The target is HypA from Lolliginicoccus, a maturation factor whose family helps deliver nickel to hydrogenases. The site combines one face of a helix with a neighbouring strand, so it offers both side chains to pack against and backbone to pair with. The binder is a 114-residue nanobody, numbered sequentially along its chain.

Target sequence: MHELAITESIVDAVCEHAAGRRVRSVQVEIGALCAVVPDAMHFCFDLATAGTIADGAALDLDIITARARCKACDREFVLVDMILLCDCGSADVDVITGREMCIKSMKVG

Starting nanobody: DVQLQESGGGLVQAGGSLRLSCAASGSTSSIKSMGWWRQAPGKEREFVARIFIVGLTVLADSVKGRFTISIDSAENTLALQMNRLKPEDTAVYYCFAGARGDYWGQGTQVTVSS

In silico complex, binder last:
Amino acid sequence: MHELAITESIVDAVCEHAAGRRVRSVQVEIGALCAVVPDAMHFCFDLATAGTIADGAALDLDIITARARCKACDREFVLVDMILLCDCGSADVDVITGREMCIKSMKVG
Amino acid sequence: DVQLQESGGGLVQAGGSLRLSCAASGSTSSIKSMGWWRQAPGKEREFVARIFIVGLTVLADSVKGRFTISIDSAENTLALQMNRLKPEDTAVYYCFAGARGDYWGQGTQVTVSS
């Protein structure tokens, strides 16, 4: 399950950066094109934190809307179905947002 | 059995940019993350940035918005793009791989003049 691999990496990162302090919460930006299921992310995070200094920490998921710009007609549009195709029929598009995967912040103590 | 080779360091004026690279060779199949630490003279090593194989990134607060970490799959290299450099970014930059402290490069000097 790719949510498990992602949440294991999150827990590794926050536990290393906490330097022995208890982790209370972590905020993660994830682009919509990463195709994570939020409920699965929360489930896997709870499993991955069990028994660590992040046990019981809140996972705050910020899902970033996917947007693209068509190079043929210069329109910006929202990618709702993950199909990289402009209404004009062109597949020549640039993804502007939606591929993020980063830890924004964490709270300790 | 992992060798890390940094490149791209040098002297730059404040406000300038540099791009560091780190090539990994050897038994790399078990490495789940790579990143950068830095050490200024007389100071302890400081975390800069880390990227996990799944794509997750972490940046230190002091470099957020200025530095970008990436893997160049065509060149199989780790990169650190450093923009809007400040004199306090002056340090030896070390590439690392694996869990903290598993594998380290020899370091590359970055000097930012005011």
């Amino acid at each position: 399950m790719h949510e498990l691999a992602i949440t294991e990496s999150i827990v590794d990162a926050v536990c290393e950066h906490a330097a022995g302090r208890r982790v209370r919460s972590v905020q993660v930006e994830i682009g919509a094109l990463c195709a994570v299921v939020p409920d699965a992310m929360h489930f896997c995070f709870d499993l991955a934190t069990a028994g660590t200094i992040a046990d019981g920490a809140a996972l705050d998921l910020d899902i970033i809307t996917a947007r693209a710009r068509c190079k043929a007609c210069d329109r910006e549009f929202v990618l709702v179905d993950m199909i990289l195709l402009c209404d004009c029929g062109s597949a020549d598009v640039d993804v502007i947002t939606g591929r993020e995967m980063c830890i924004k912040s964490m709270k300790v103590g | 059995d992992v060798q890390l080779q940094e490149s791209g360091g040098g002297l730059v004026q404040a406000g300038g940019s540099l791009r560091l690279s780190c090539a990994a060779s050897g038994s790399t199949s078990s490495i789940k993350s790579m990143g950068w630490w830095r050490q200024a003279p007389g100071k302890e090593r400081e975390f800069v940035a880390r990227i996990f194989i799944v794509g997750l990134t972490v940046l230190a607060d002091s470099v957020k918005g200025r530095f970008t970490i990436s893997i160049d799959s065509a060149e199989n290299t780790l990169a650190l793009q450093m923009n809007r450099l400040k004199p306090e970014d002056t340090a030896v930059y070390y590439c690392f791989a694996g869990a903290r402290g598993d594998y380290w490069g020899q370091g590359t000097q970055v000097t930012v003049s005011s």

Every structure and binding outcome here comes from computation, with nothing measured in the laboratory.

At the start, CDR2 makes most of the contacts. Along the target helix, its Val54 rests on Ala5, Phe52 covers Ser9, Asp12 and Ala13, and Arg50 forms a salt bridge with Glu16. Binder Leu56 spans helix and strand, while Thr57 and Val58 follow the strand. From the framework, Phe47 touches target His17 and Lys64 hydrogen bonds to the backbone of target Lys104. Each round makes replacements in the nanobody and compares the result with the reference, the best design so far.

The first round changes Lys32 to His in CDR1 and Phe52 to Thr in CDR2, and is predicted to destabilize the complex severely. Lys32 has no lasting target contact, whereas Phe52 lays its ring across target Ser9, Asp12 and Ala13. The variant has no reliable pose to inspect. Losing the ring is the likelier cause, although the two replacements cannot be separated.

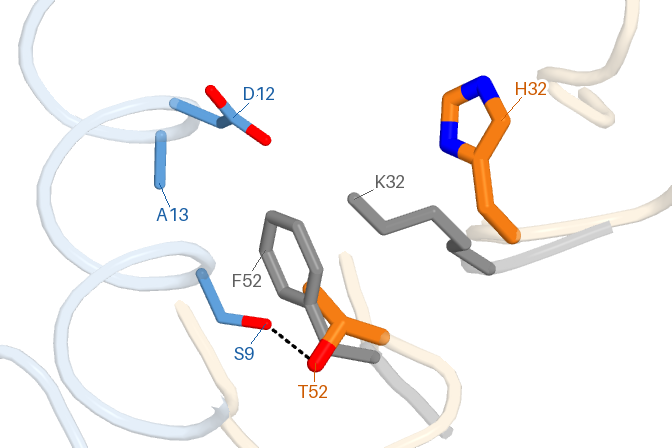
Phe52 to Thr and Lys32 to His, with old side chains in gray, new ones in orange, and target Ser9, Asp12 and Ala13 in blue. Each close-up shows one of several predicted models, with close polar atoms joined by dashes; only those that persist from model to model count as bonds in the text.

Round two changes Val54 to Thr and, in CDR3, Gly98 to Lys, which is predicted to stabilize the complex. Valine touches only target Ala5. Threonine has nearly the same shape but carries a hydroxyl, and it packs against Ala5, Ile6 and Ser9 while hydrogen bonding to Ser9. Position 98 has no steady contact before or after, so Thr54 is the more visible explanation, though it is not tested alone. Both replacements enter the reference.

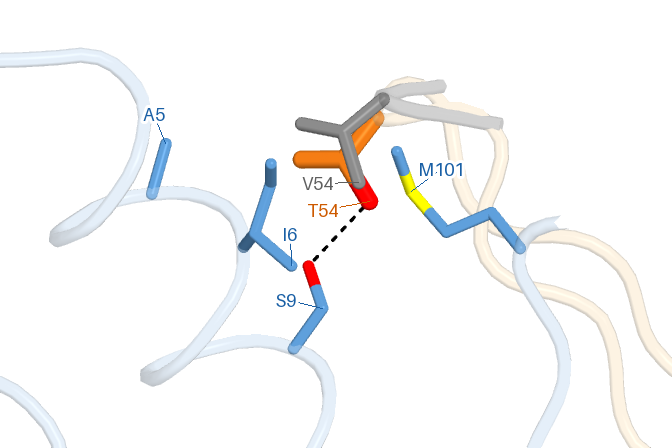
Val54 to Thr, with target Ala5, Ile6, Ser9 and Met101.

Next come Thr54 to Asn and Gly55 to Arg, together predicted to destabilize the complex greatly. Asparagine keeps the hydrogen bond to target Ser9 but gives up threonine's packing on the helix. Arginine, like the glycine it replaces, only grazes target Met101. The hydrogen bond alone is apparently not enough, though arginine may carry a cost of its own.

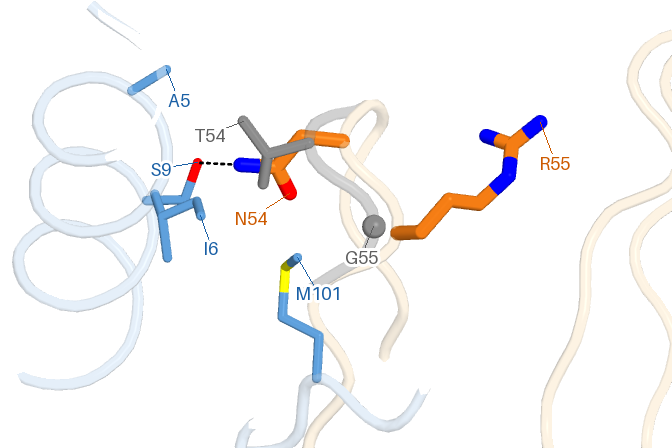
Thr54 to Asn and Gly55 to Arg, with target Ala5, Ile6, Ser9 and Met101.

With Gly55 to Asn and Leu56 to Phe, round four is predicted to destabilize the complex sharply. In the reference, Gly55 hardly meets the target, but Leu56 sits between Ser9 and Ile10 of the target helix and Met101, Cys102 and Ile103 of the strand. No dependable pose emerges for the variant. A rigid ring may fit poorly in a space that suits leucine, although the loss of glycine could contribute.

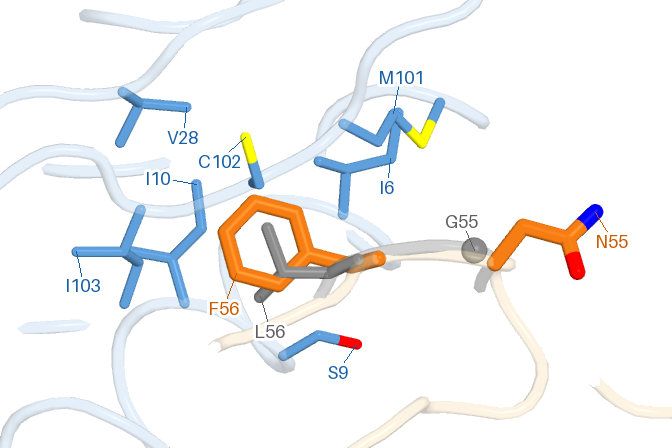
Leu56 to Phe and Gly55 to Asn, with target residues including Ile10, Val28, Met101 and Ile103.

Round five pairs Phe52 to Asn with Thr57 to Ile, and the prediction is again a strongly destabilized complex. Phe52 normally covers the target helix, while Thr57 pairs its backbone with target Met101 and Ile103, as neighbouring strands do in a sheet. The variant cannot be placed with confidence. Isoleucine could in principle keep that pairing, so suspicion leans toward the missing ring.

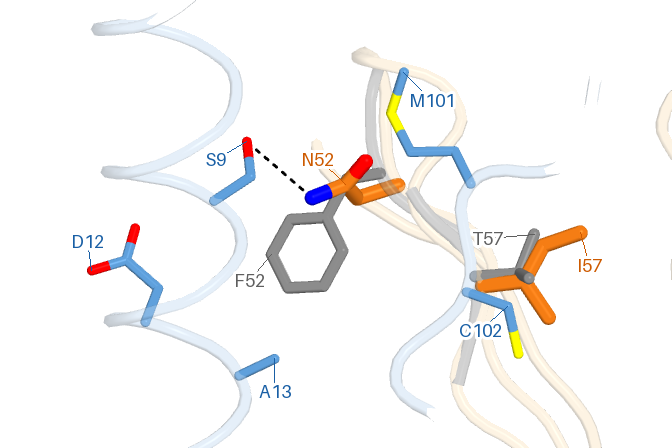
Thr57 to Ile and Phe52 to Asn, with target Ser9, Asp12, Ala13, Met101 and Cys102.

Changing Thr57 to Phe and Val58 to Leu in round six is predicted to stabilize the complex. Phe57 preserves the backbone pairing and adds packing against target Glu100, Met101 and Cys102. Where Val58 touches Ile103 on the target strand, the longer leucine reaches Ala13 and His17 on the helix. Either could help by burying more surface, and both are carried forward.

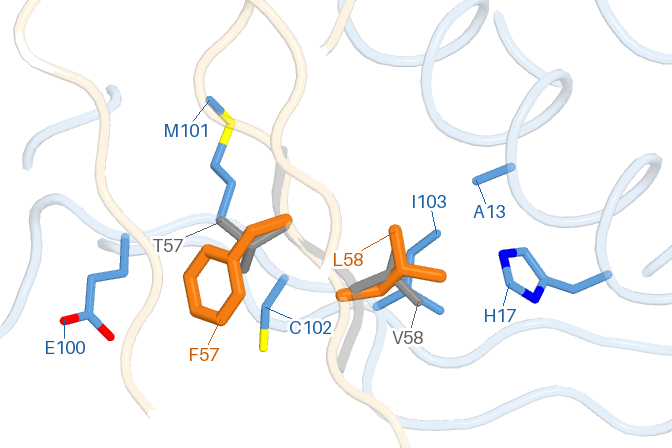
Thr57 to Phe and Val58 to Leu, with target Ala13, His17 and Glu100 through Ile103.

In round seven, Phe52 to Gly and Thr54 to Val are predicted to destabilize the complex. Glycine keeps none of the ring's contacts. Valine cannot hydrogen bond to target Ser9 and only brushes the surface. Binder Arg50 now touches target Ala13 but loses the salt bridge it makes with Asp12 in the reference, and Leu58 shifts from target Ala13 to Ile103. Both replacements appear to loosen the hold on the helix.

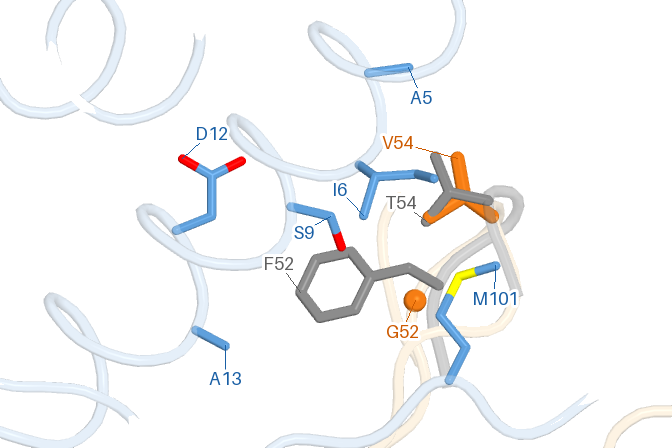
Thr54 to Val and Phe52 to Gly, with target Ala5, Ile6, Ser9, Asp12, Ala13 and Met101.

Round eight tries Gly55 to Leu with Leu56 to Arg, a combination predicted to destabilize the complex heavily. Gly55 has little contact to lose, but Leu56 occupies the largely nonpolar groove beside target Ile10, Met101 and Ile103. The variant finds no convincing pose. Burying a long, charged side chain there would be costly, which makes arginine the main suspect.

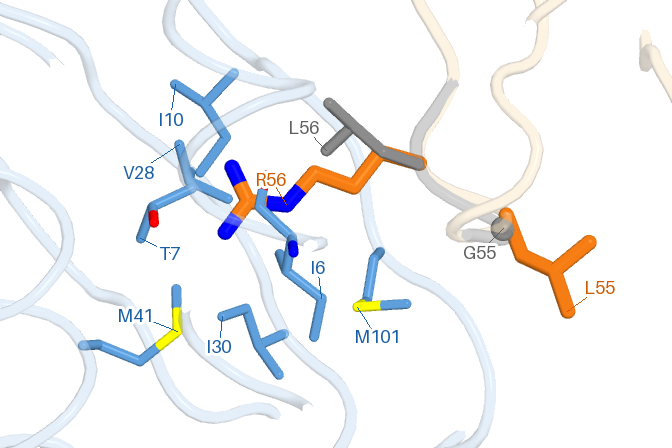
Leu56 to Arg and Gly55 to Leu, with the variant laid onto the earlier design's pose near target Ile6, Ile10, Val28, Ile30, Met41 and Met101.

Phe57 to Leu and Leu58 to Val, in round nine, are predicted to destabilize the complex. Leu57 maintains the backbone pairing but packs only against target Cys102, losing the ring's contacts with Glu100 and Met101. Val58 touches target Ile103 in place of Ala13 and His17, and binder Arg50 loses its bridge to Asp12. The smaller pair seems to cover the site less well.

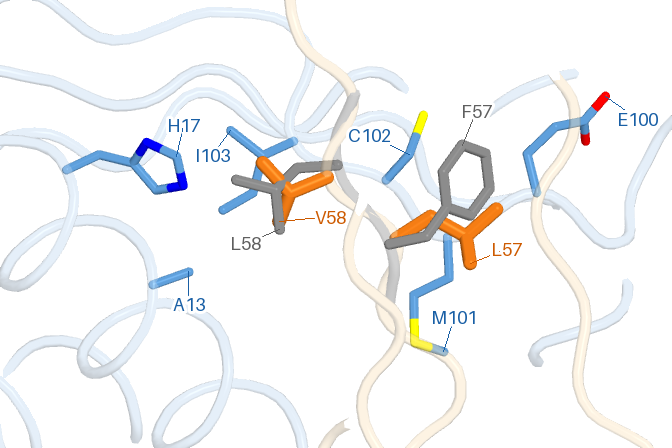
Phe57 to Leu and Leu58 to Val, with target Ala13, His17 and Glu100 through Ile103.

Round ten introduces Phe52 to Trp and Gly55 to Leu, and leaves the predicted stability about the same. Tryptophan still covers target Ser9 and Ala13, and trades packing on Asp12 for a hydrogen bond to it. Leu55, like glycine, scarcely reaches target Met101. Binder Thr54 adds packing on Ser9, while Leu58 moves from Ala13 to Ile103. The reference is kept, but leucine is evidently tolerable at 55, which points further toward Arg56 as the problem in round eight.

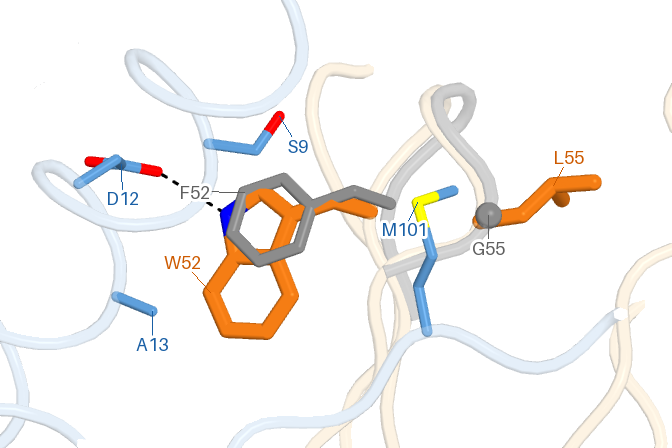
Phe52 to Trp and Gly55 to Leu, with target Ser9, Asp12, Ala13 and Met101.

In round eleven, Thr54 to Gly with Leu58 to Val is predicted to destabilize the complex. Glycine gives up the packing on target Ala5 and the hydrogen bond to Ser9, leaving a faint touch on Met101. Valine again meets target Ile103 instead of Ala13 and His17. Helix contacts disappear at both positions, and the cost cannot be divided between them.

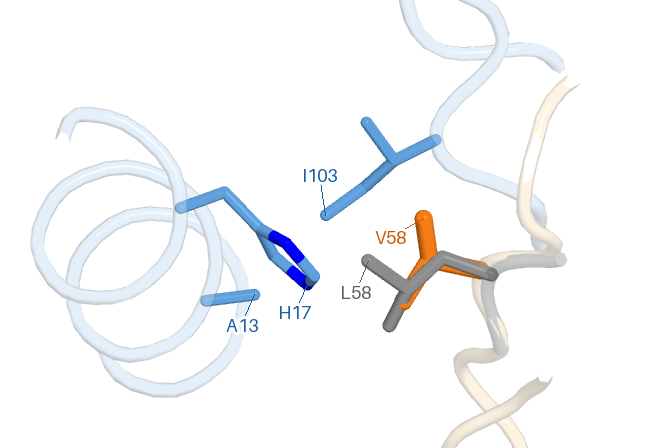
Leu58 to Val, with target Ala13, His17 and Ile103.

Round twelve makes a single replacement, Thr54 to Phe, which is predicted to destabilize the complex drastically. The ring still touches target Ala5 but cannot hydrogen bond to Ser9. Binder Phe52 also loses its contact with Asp12, and Leu58 slips from Ala13 to Ile103. Since the variant with glycine here suffers less, the missing bond is probably only part of the reason, and the ring's bulk may disturb how the loop sits.

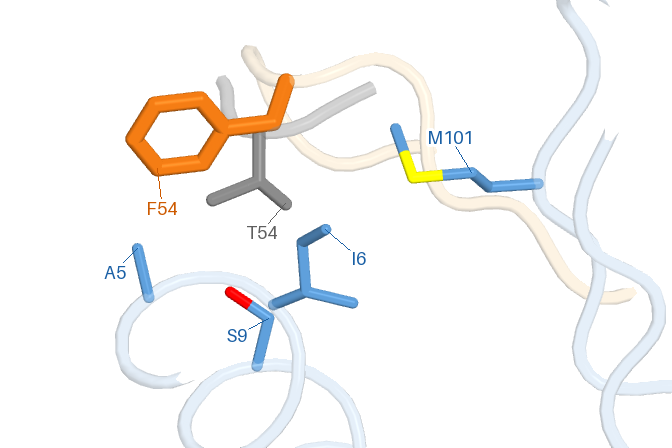
Thr54 to Phe, with target Ala5, Ile6, Ser9 and Met101.

A much less stable complex is predicted in round thirteen, for Phe57 to Tyr and Leu58 to Ser. Tyrosine retains the backbone pairing and the packing on target Met101 and Cys102, though not on Glu100. Serine touches Ile103 but leaves Ala13 and His17, and binder Arg50 loses its bridge to Asp12. Because tyrosine preserves most of the old contacts, the small, polar Ser58 is the more plausible cause.

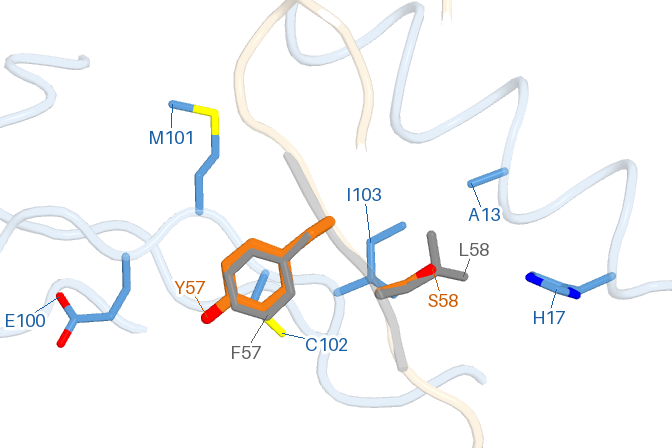
Phe57 to Tyr and Leu58 to Ser, with target Ala13, His17 and Glu100 through Ile103.

On its own, Phe52 to Met in round fourteen is predicted to destabilize the complex. Methionine keeps the contact with target Ser9 but not those with Asp12 and Ala13. Binder Thr54 gains packing on Ser9, yet Arg50 loses its bridge to Asp12 and Leu58 moves from Ala13 to Ile103. Being hydrophobic seems insufficient at position 52, where a flat ring covers more of the helix.

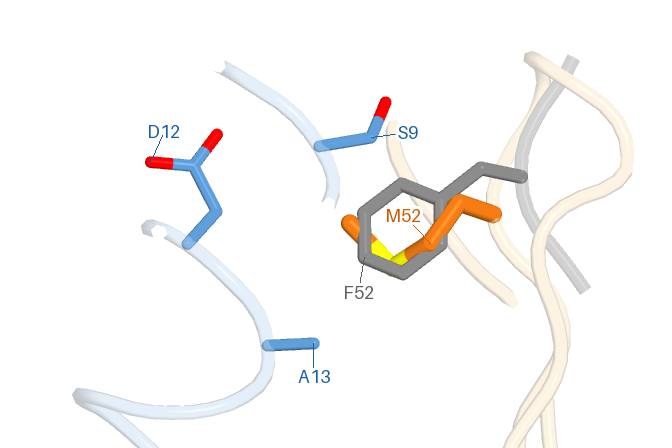
Phe52 to Met, with target Ser9, Asp12 and Ala13.

Round fifteen changes only Phe52 to Tyr, and this is predicted to stabilize the complex. The ring keeps its packing on target Ser9, Asp12 and Ala13, and the residue now hydrogen bonds to Asp12 and to the backbone of Ala13. Binder Lys98, present since round two, also gains a salt bridge with target Glu16. Tyrosine's hydroxyl appears to add polar contacts without sacrificing coverage, and Tyr52 joins the reference.

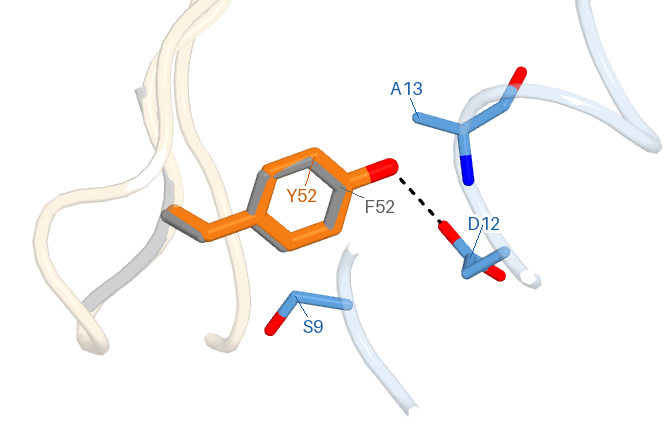
Phe52 to Tyr, with target Ser9, Asp12 and Ala13.

Leu56 to Pro, alone in round sixteen, is predicted to destabilize the complex. Proline still touches target Ser9, Ile10 and Met101 and picks up Ile6, but no longer reaches Cys102 or Ile103. Binder Thr54 loses contact with Ile6, and Leu58 shifts from Ala13 to Ile103. Proline is nonpolar but probably too short to span the groove, and it also constrains the backbone.

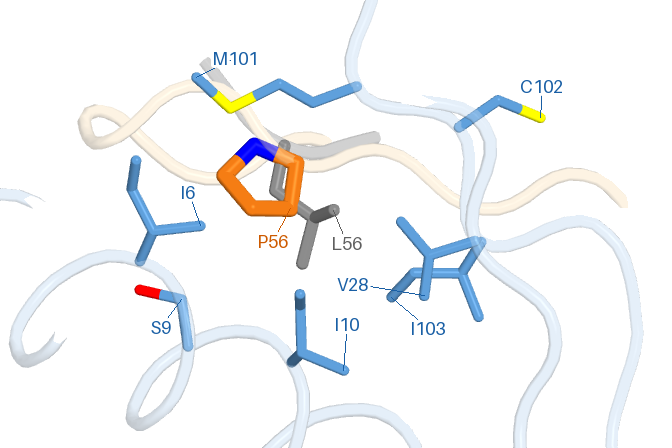
Leu56 to Pro, with target Ile6, Ser9, Ile10, Val28 and Met101 through Ile103.

Round seventeen combines Tyr52 to Phe with Phe57 to Ser, which is predicted to destabilize the complex. Phe52 retains the helix packing but loses the hydrogen bonds to target Asp12 and Ala13. Ser57 preserves the strand pairing and adds a hydrogen bond to the backbone of target Met101, but gives up the packing on Met101 and Cys102. Binder Leu58 again trades Ala13 for Ile103. Undoing round fifteen could explain the loss by itself, so the effect of serine remains uncertain.

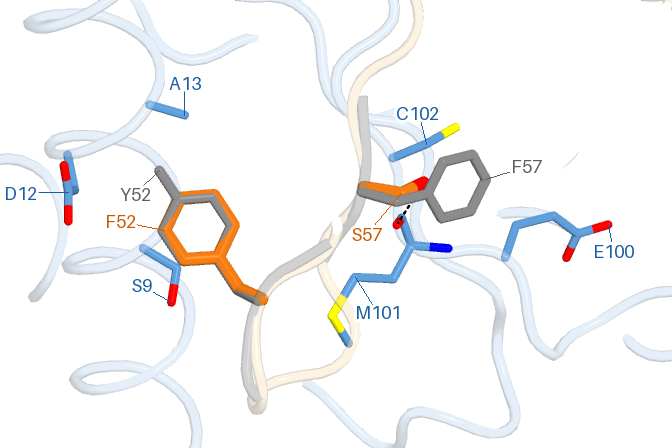
Tyr52 to Phe and Phe57 to Ser, with target Ser9, Asp12, Ala13, Glu100, Met101 and Cys102.

The best design overall is the one from round fifteen. It carries Phe52 to Tyr, Val54 to Thr, Thr57 to Phe, Val58 to Leu and Gly98 to Lys, and is predicted to form a far more stable complex than the starting nanobody, with a confidently modelled interface.

Final nanobody: DVQLQESGGGLVQAGGSLRLSCAASGSTSSIKSMGWWRQAPGKEREFVARIYITGLFLLADSVKGRFTISIDSAENTLALQMNRLKPEDTAVYYCFAKARGDYWGQGTQVTVSS

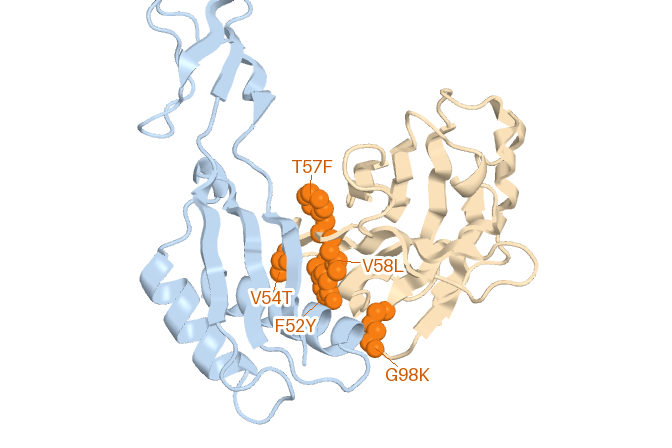
The whole final complex, with the target in pale blue, the binder in pale orange and the side chains that differ from the start as orange spheres.

For this target, the predictions favor a CDR2 that holds the helix and strand together. Binder position 52 does best with an aromatic ring over target Ser9, Asp12 and Ala13, especially tyrosine with its added hydrogen bonds. Position 54 suits threonine, which both packs on the helix and hydrogen bonds to target Ser9, and position 56 suits leucine, which spans the nonpolar groove. Position 57 pairs its backbone with target Met101 and Ile103, and the favored combination is phenylalanine there with leucine at 58, reaching Ala13 and His17. Around this core, binder Arg50 and Lys98 supply positive charge to the acidic patch of Asp12 and Glu16, while framework Phe47 and Lys64 keep their contacts with His17 and Lys104.

The predictions argue against removing the ring at 52, adding bulk at 54 and putting proline at 56. With less certainty, since these replacements come in pairs, they also disfavor a ring or a charge at 56, a smaller or polar side chain at 58, and any residue at 54 that gives up either threonine's packing or its hydrogen bond.